# Side chains at the interface of a minibinder and a small heat shock protein domain

The target, an SHSP domain-containing protein from Ericales (possibly a single domain of it): MENQDKPVVVLTGTAKEGKAGLPLGTVDIGRSENAYLFRVGLPGVRRNARDLKCDIHADGRVHIEGVAGDARIVKDKSAYDMKVKQLCPSGPFTITFGLPGPVDPRLSFFNFRGDGVLEVVVLSKSP

The starting minibinder, 77 residues long: QSYNFDDSLKKQLKNLKSVDYDQLSKSEIKEVVKIIKDQLEYYREYFAKNGASEEDREILKEMEKIAEDLIEKYLNQ

Structure prediction before any mutation:
Amino acid sequence: MENQDKPVVVLTGTAKEGKAGLPLGTVDIGRSENAYLFRVGLPGVRRNARDLKCDIHADGRVHIEGVAGDARIVKDKSAYDMKVKQLCPSGPFTITFGLPGPVDPRLSFFNFRGDGVLEVVVLSKSP
Amino acid sequence: QSYNFDDSLKKQLKNLKSVDYDQLSKSEIKEVVKIIKDQLEYYREYFAKNGASEEDREILKEMEKIAEDLIEKYLNQ
């Protein structure tokens, strides 16, 4: 008889795992002959965010920092009792990783896709 | 170095203008040209859907000129 007043929330498929969707800070890294491609999941980060920075260092280190916002259509958060919370929380974040080798940071091409993915190509320097 | 997304196209254009392309191999120049062309295609489609400011259009024109100049100077036979 426990919790008989609670509605049952049923999660199926990939939602049951609680890891579906684009997590903040997941990274794809690829290489061509002369460049690295990396992609970073930035859900909740706006394209015009003033606090989003991406530093690429010549040795290949990448440092990304910013603030994930809560862009709601529903204004009053207290109107709803959240029964399931699987999305990444809002707030400040830091993402760091290394590319496989050195790069030329001046030849970096940044594209913030409409699906919340930061896509970057940066020219590599052969050793 | 650091990238601020408020003026990303403008900053990318400034970076492209600052590069000493004589220091790059022909293969690296080909890569830069390909990347610029991919970006031009992406942003032309994006702006056709969402609108473009006069500054946006000017930046794309300057990026295209950089690619054309690179082809002529380093890649033409």

Every structure and binding outcome described here was computed by a predictive model, and none was measured.

The site combined strands and loops of the target. In the starting model, the binder's N-terminal loop made backbone hydrogen bonds to target C54 and I56. Binder helix 1 set F5 against target L52 and L118, and Q12 and L16 against target F109. Helix 2 ran from the target's S32 to N34 loop, across a hydrophobic patch formed by L107, F109, V121 and L123, to target R47. Each trial applied one or more swaps to the current lead, the best design up to that point, and was compared with it.

## The middle of helix 2 and the start of helix 1

In trial 1, E28D+I35V+Q39F ranked lower than the starting design. Along helix 2, E28 had rested against target N34, I35 had covered target F109 and V121, and Q39 had touched target F109 while hydrogen bonding to N111. The variant could not be placed reliably, so its contacts were unknown. Valine fills less space than isoleucine and phenylalanine lacks glutamine's hydrogen-bonding amide, so either may have contributed.

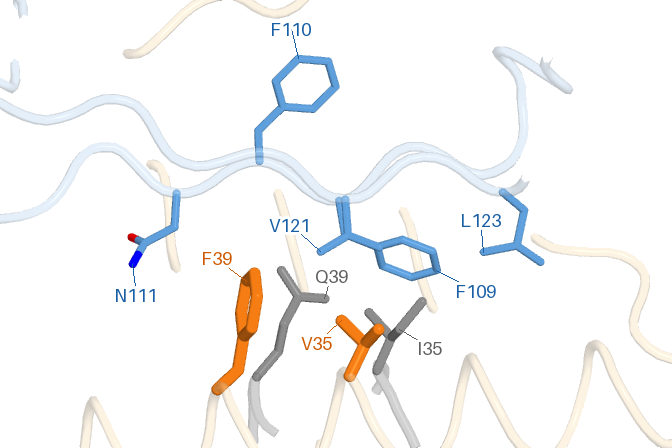
Q39F and I35V near target F109, N111 and V121, with old side chains in gray, new ones in orange and target residues in blue. Only one of the repeated predictions is pictured each time, with dashes for its possible hydrogen bonds; the description keeps to bonds found in a majority of the models.

Trial 2, the single swap D6V, was predicted to improve binding and became the current lead. D6, early in helix 1, had formed a salt bridge with target R50, whereas valine only grazed target R47. Binder Y3 also lost its backbone hydrogen bond to target C54 and its contact with F110. The gain belonged to this swap, but the contacts did not explain it.

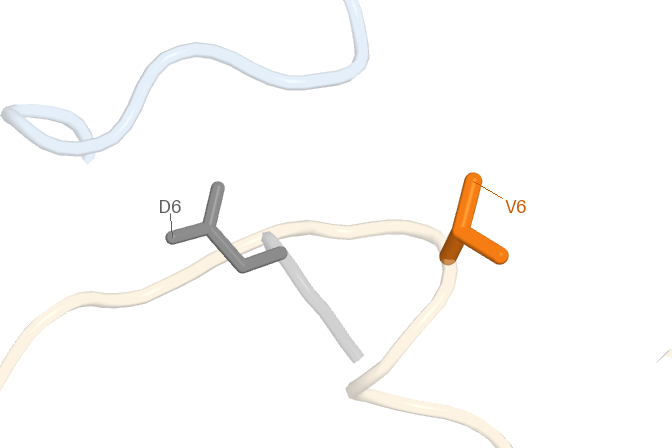
D6V, with the old binder laid onto the new pose.

## The start of helix 2 and the target's N34 loop

With S27P+E31Q in trial 3, predicted affinity fell sharply. Binder S27 had hydrogen bonded to target E33 and N34, with a backbone bond to N34 as well, but proline merely brushed N34. Binder Q31 kept the glutamate's contacts with target N34 and A35 and added L123. Proline has neither a hydroxyl nor a backbone NH, making the lost hydrogen bonds a plausible cause, though the swaps were not separated.

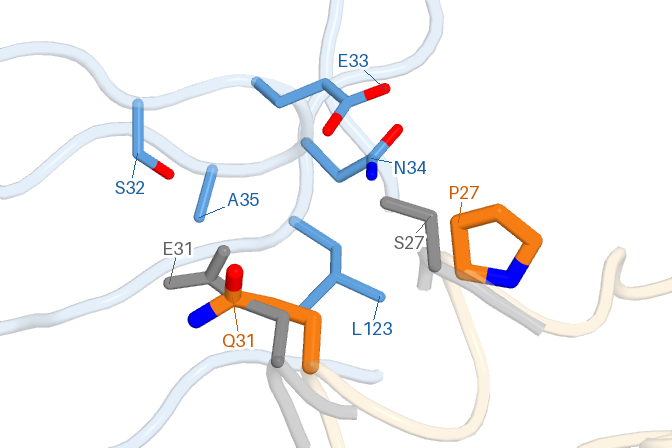
E31Q and S27P beside target E33, N34, A35 and L123.

Trial 4, F5I+S27N+E28D, was computed to be strongly unfavorable. Binder F5 had nestled among target L52, F112 and L118, while isoleucine made only glancing contact with target R47. Binder N27 kept the backbone bond to target N34 but lost serine's other hydrogen bonds, and binder E31 left target A35. New hydrogen bonds from binder D28 to target N34 and S126 apparently could not make up for these losses.

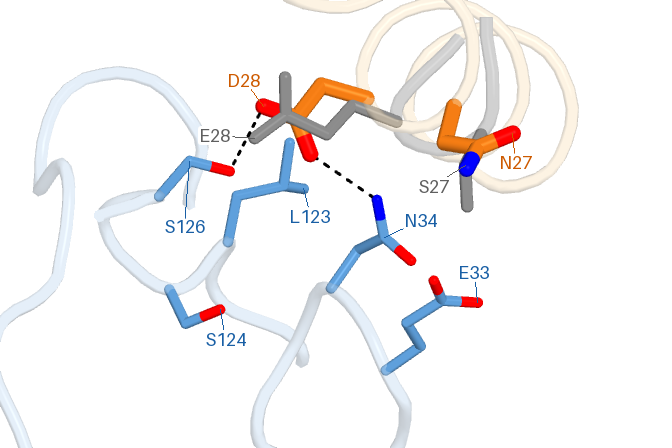
E28D and S27N near target E33, N34 and S126.

Trial 5 combined E28Q+E31M and was predicted to impair binding. The contacts changed little: binder Q28 still lay against target N34, and M31 kept target A35 while trading N34 for L123. Both swaps removed a negative charge, which may have mattered, although neither glutamate had formed a salt bridge with the target.

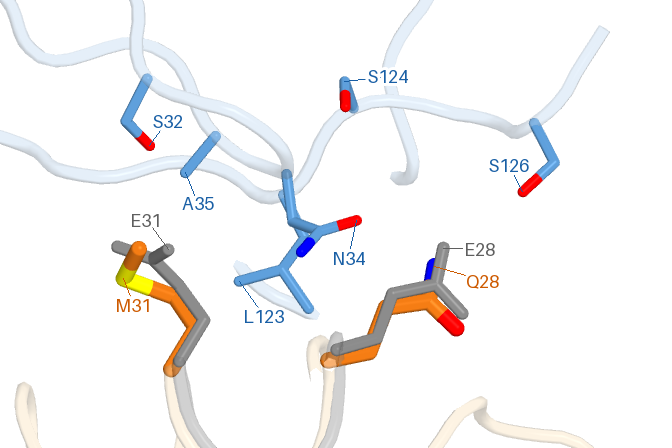
E31M and E28Q with target N34, A35 and L123.

In trial 6, L16W+S27H+E28H ranked far lower than the current lead. L16 in helix 1 had leaned on target F109, while binder S27 and E28 had engaged the target's N34 loop. No dependable pose emerged for the variant. Each swap introduced a bulky ring, so crowding was one possible explanation.

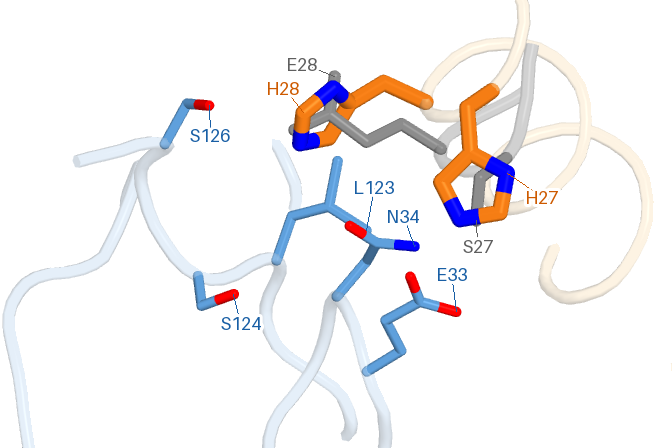
E28H and S27H near target E33, N34 and L123.

Y3H+E31R, in trial 7, was predicted to be highly deleterious. Binder Y3 had only skimmed target R50 and L52, and E31 had sat against target N34 and A35. The new contacts could not be assigned with confidence. Reversing the charge at position 31 was the more drastic chemical change, but the histidine could not be ruled out as a cause.

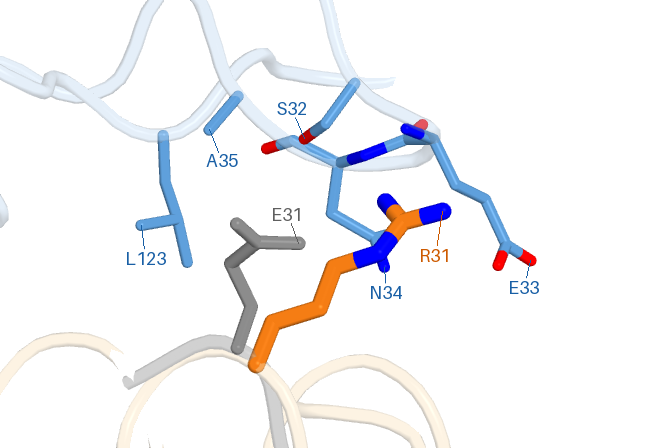
E31R near target S32, N34 and A35, with the variant laid onto the earlier design's pose.

## Helix 1 beside target F109

Trial 8 made the lone swap Q12G, and predicted affinity fell steeply. Glutamine had lain against target F109, whereas glycine held no lasting contact. Elsewhere, binder E28 lost target N34, and Y3 gained target F110. Glycine both removes a side chain and tends to destabilize a helix, so the cost may have come from lost packing, a looser helix 1, or both.

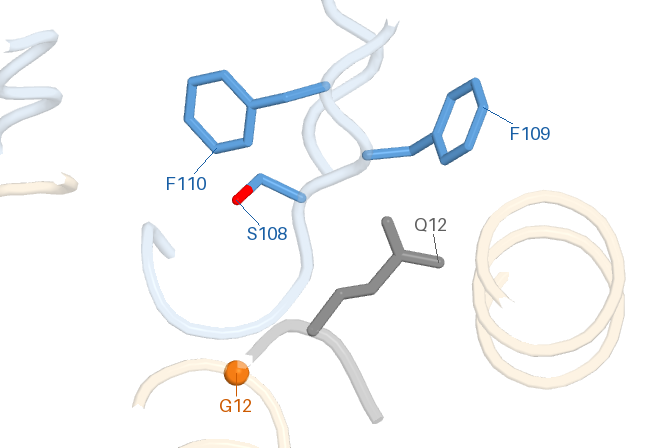
Q12G beside target S108, F109 and F110.

## The N-terminal loop and the length of helix 2

Trial 9, N4Y+N50F, was computed to be favorable, and both swaps joined D6V in the current lead. Binder N4 had touched target N48, while the tyrosine lay against target K53. Far along helix 2, N50 had lacked a stable partner, but phenylalanine reached target R47 and N48. Binder Y3 and F5 gained backbone hydrogen bonds to target C54 and L52, respectively, and S2 bonded to target D55. Aromatic rings can lie along the aliphatic stems of lysine and arginine, and either ring may have helped seat the N-terminal segment beside the target strand.

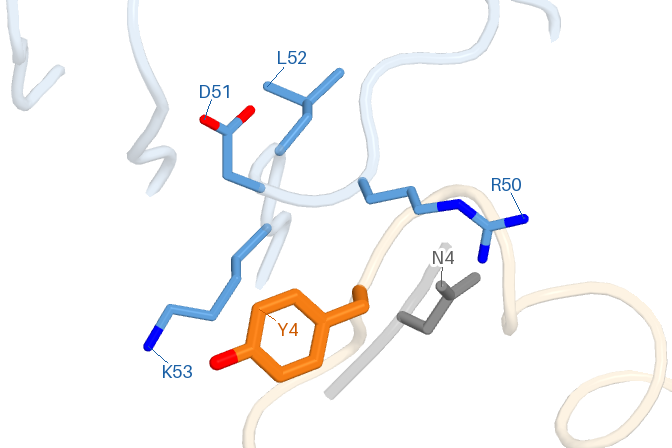
N4Y near target R50, D51, L52 and K53, with the old binder laid onto the new pose.

In trial 10, E28Q+E31N+F50L was predicted to impair binding severely. Binder E28 had contacted target N34, E31 had met target N34, A35 and L123, and F50 had covered target R47 and N48. The model found no convincing placement for the variant. Altering both ends of helix 2 may have loosened its hold, so the result did not isolate the value of F50.

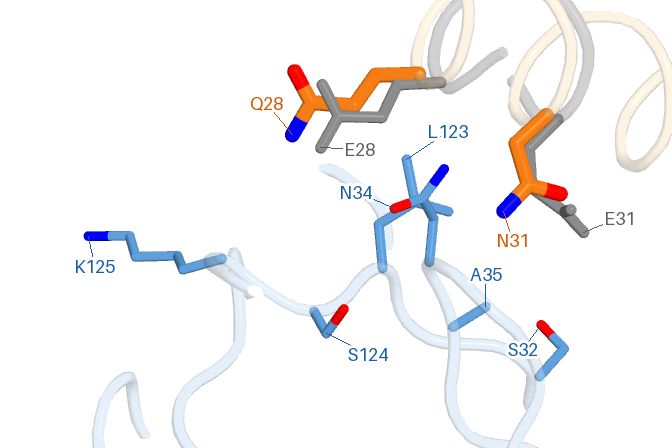
E31N and E28Q near target N34, A35 and L123.

Trial 11, Q1Y+I36M, ranked lower. Binder Q1 had grazed target D55, whereas tyrosine contacted target P105 and formed a backbone hydrogen bond with I56. In helix 2, methionine reached target F109 where I36 had made no consistent contact. Binder L24, S27 and E31 gained interactions too, but Q12 lost its bond to the target S108 backbone, E31 left target A35, and V32 left target L107. The additions may have come at the expense of better-fitting contacts.

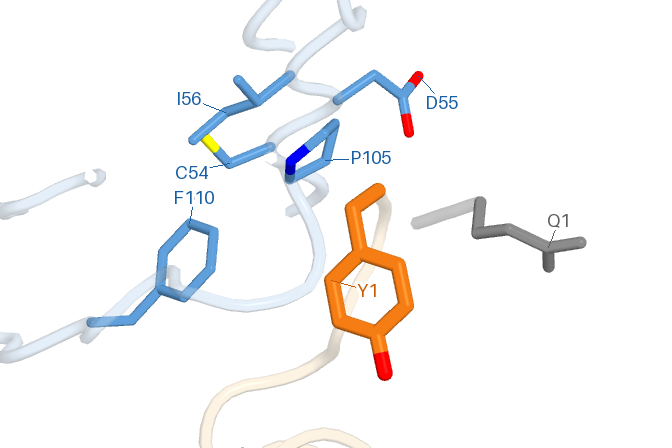
Q1Y near target D55, I56 and P105, with the old binder laid onto the new pose.

With S2V+Y3K+I35L in trial 12, predicted affinity rose, and all three swaps entered the current lead. Binder S2 had touched target K53 and hydrogen bonded to D55, and Y3 had paired with the target C54 backbone. Their replacements only brushed the target's R50 to K53 stretch. Binder L35 covered target F109 and V121, as isoleucine had. Binder Y46 gained target N48, while V6 left target R50, and both the S27 backbone bond and the E31 packing against target N34 disappeared. Leucine may have fitted the hydrophobic patch better, but the contacts offered no clear explanation.

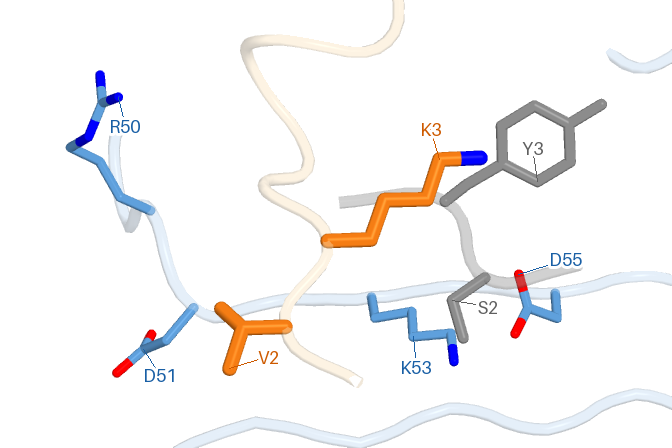
Y3K and S2V near target R50, D51, K53 and D55, with the old binder laid onto the new pose.

## The target strand from S108 to F110

Trial 13, Q12W+Q39F, was computed to be very unfavorable. In the current lead, binder Q12 hydrogen bonded to the backbone of target S108, and Q39 to that of target F110 while lying against F109 and F110. The variant's position was too uncertain to interpret. An exposed strand backbone offers polar groups that suit a glutamine amide, and large aromatic rings probably could not reproduce that fit.

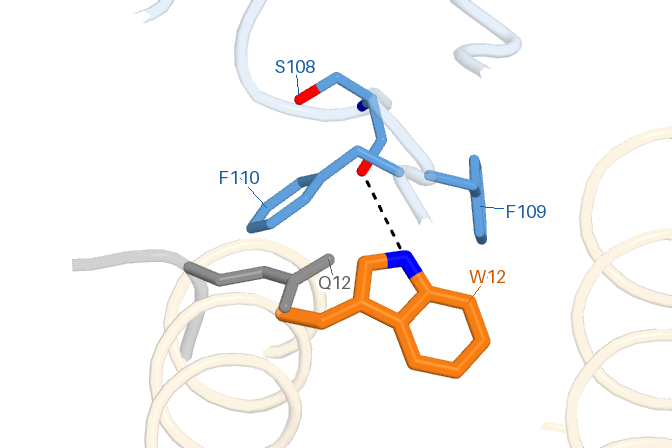
Q12W beside target S108, F109 and F110.

## Both ends of helix 1 and the adjoining loops

D7N, in trial 14, was predicted to be neutral and was not kept. Neither aspartate nor asparagine at this helix 1 position engaged the target steadily, suggesting that its charge mattered little. Binder Y4 lost contact with target D51, and F5 with target L52 and F110, without an evident penalty.

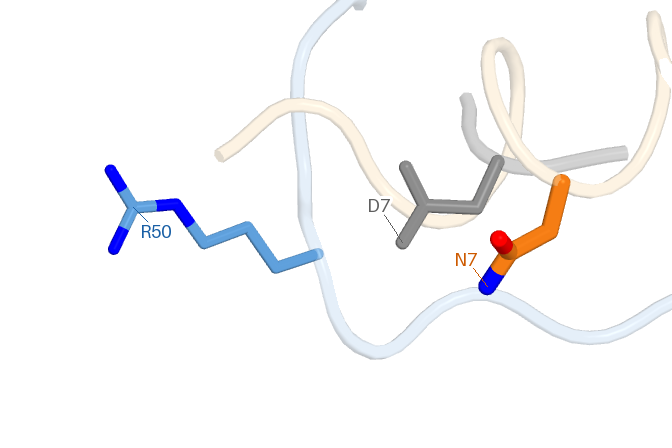
D7N with target R50.

Trial 15, Q1R+K3Y, ranked about level with the current lead, which stayed in place. Binder position 1 had no regular partner before or after, and tyrosine at position 3 skimmed target R50, L52 and K53 just as lysine had. Restoring the tyrosine at no apparent cost suggested that Y3K had not driven the gain in trial 12, although Q1R complicated the comparison.

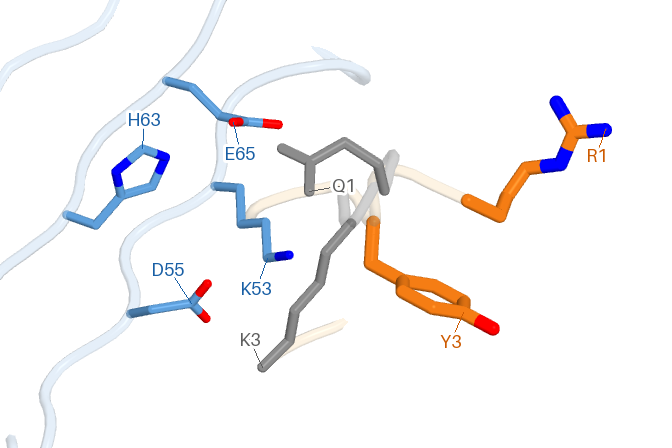
K3Y and Q1R with target K53, D55, H63 and E65.

Trial 16 introduced S18E+V19L, and predicted affinity was essentially unchanged, so neither swap was retained. S18, at the end of helix 1, had made a backbone hydrogen bond to target R106, while glutamate made no persistent contact. In the following loop, leucine kept valine's contacts with target R106 and L107, and elsewhere binder V6 regained target R50. This edge of the interface appeared to tolerate some variation.

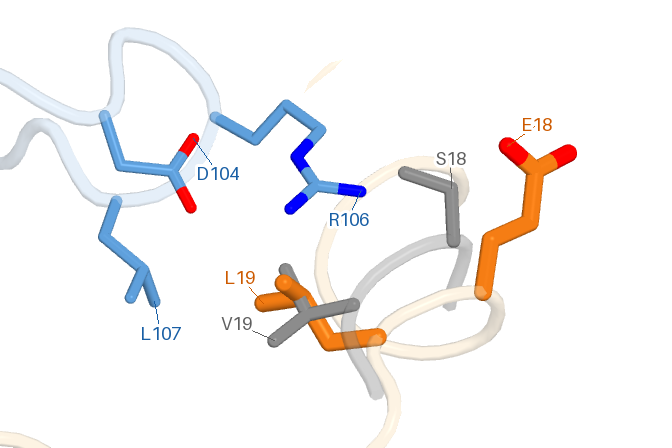
V19L and S18E near target D104, R106 and L107.

## The whole interface

The best design overall came from trial 12. It carried S2V+Y3K+N4Y+D6V+I35L+N50F, ranked far higher than the start, and had a confidently predicted interface.

Its sequence: QVKYFVDSLKKQLKNLKSVDYDQLSKSEIKEVVKLIKDQLEYYREYFAKFGASEEDREILKEMEKIAEDLIEKYLNQ

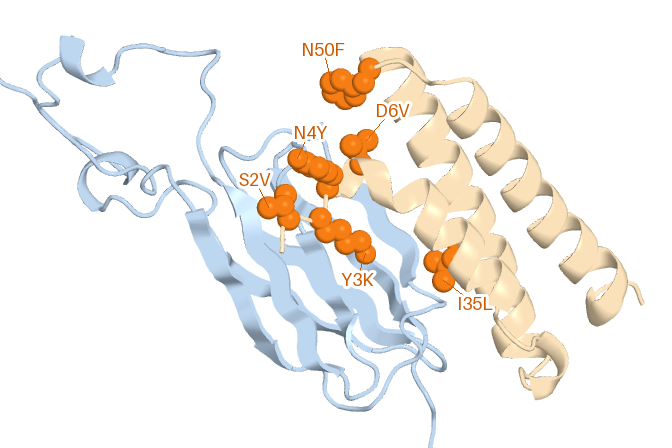
The final complex, with the target in pale blue, the binder in pale orange and side chains that differ from the start as orange spheres.

The predictions favored a hydrophobic center supported by polar contacts to the target backbone. An aromatic residue at binder position 5 sat among target L52, C54, F110 and L118. Aliphatic side chains at binder positions 16, 19, 32, 35 and 36 covered the patch of target L107, F109, V121 and L123. Glutamines at 12 and 39 bonded to the target's S108 to F110 strand, with the most direct evidence for Q12, and binder Y42 and Y43 lay against target F110.

Toward the target's R47 to D51 loop, the predictions preferred valine over aspartate at binder position 6, and aromatic rings at 4 and 50, which were introduced only together. At target N34, they favored keeping the binder's small, hydrogen-bonding S27 and its glutamates at 28 and 31. Every variant that altered any of these three ranked lower, though each carried several swaps. The predictions also argued against glycine at 12, against combinations placing bulky rings at 12 or 39, and against judging a swap only by the contacts it added.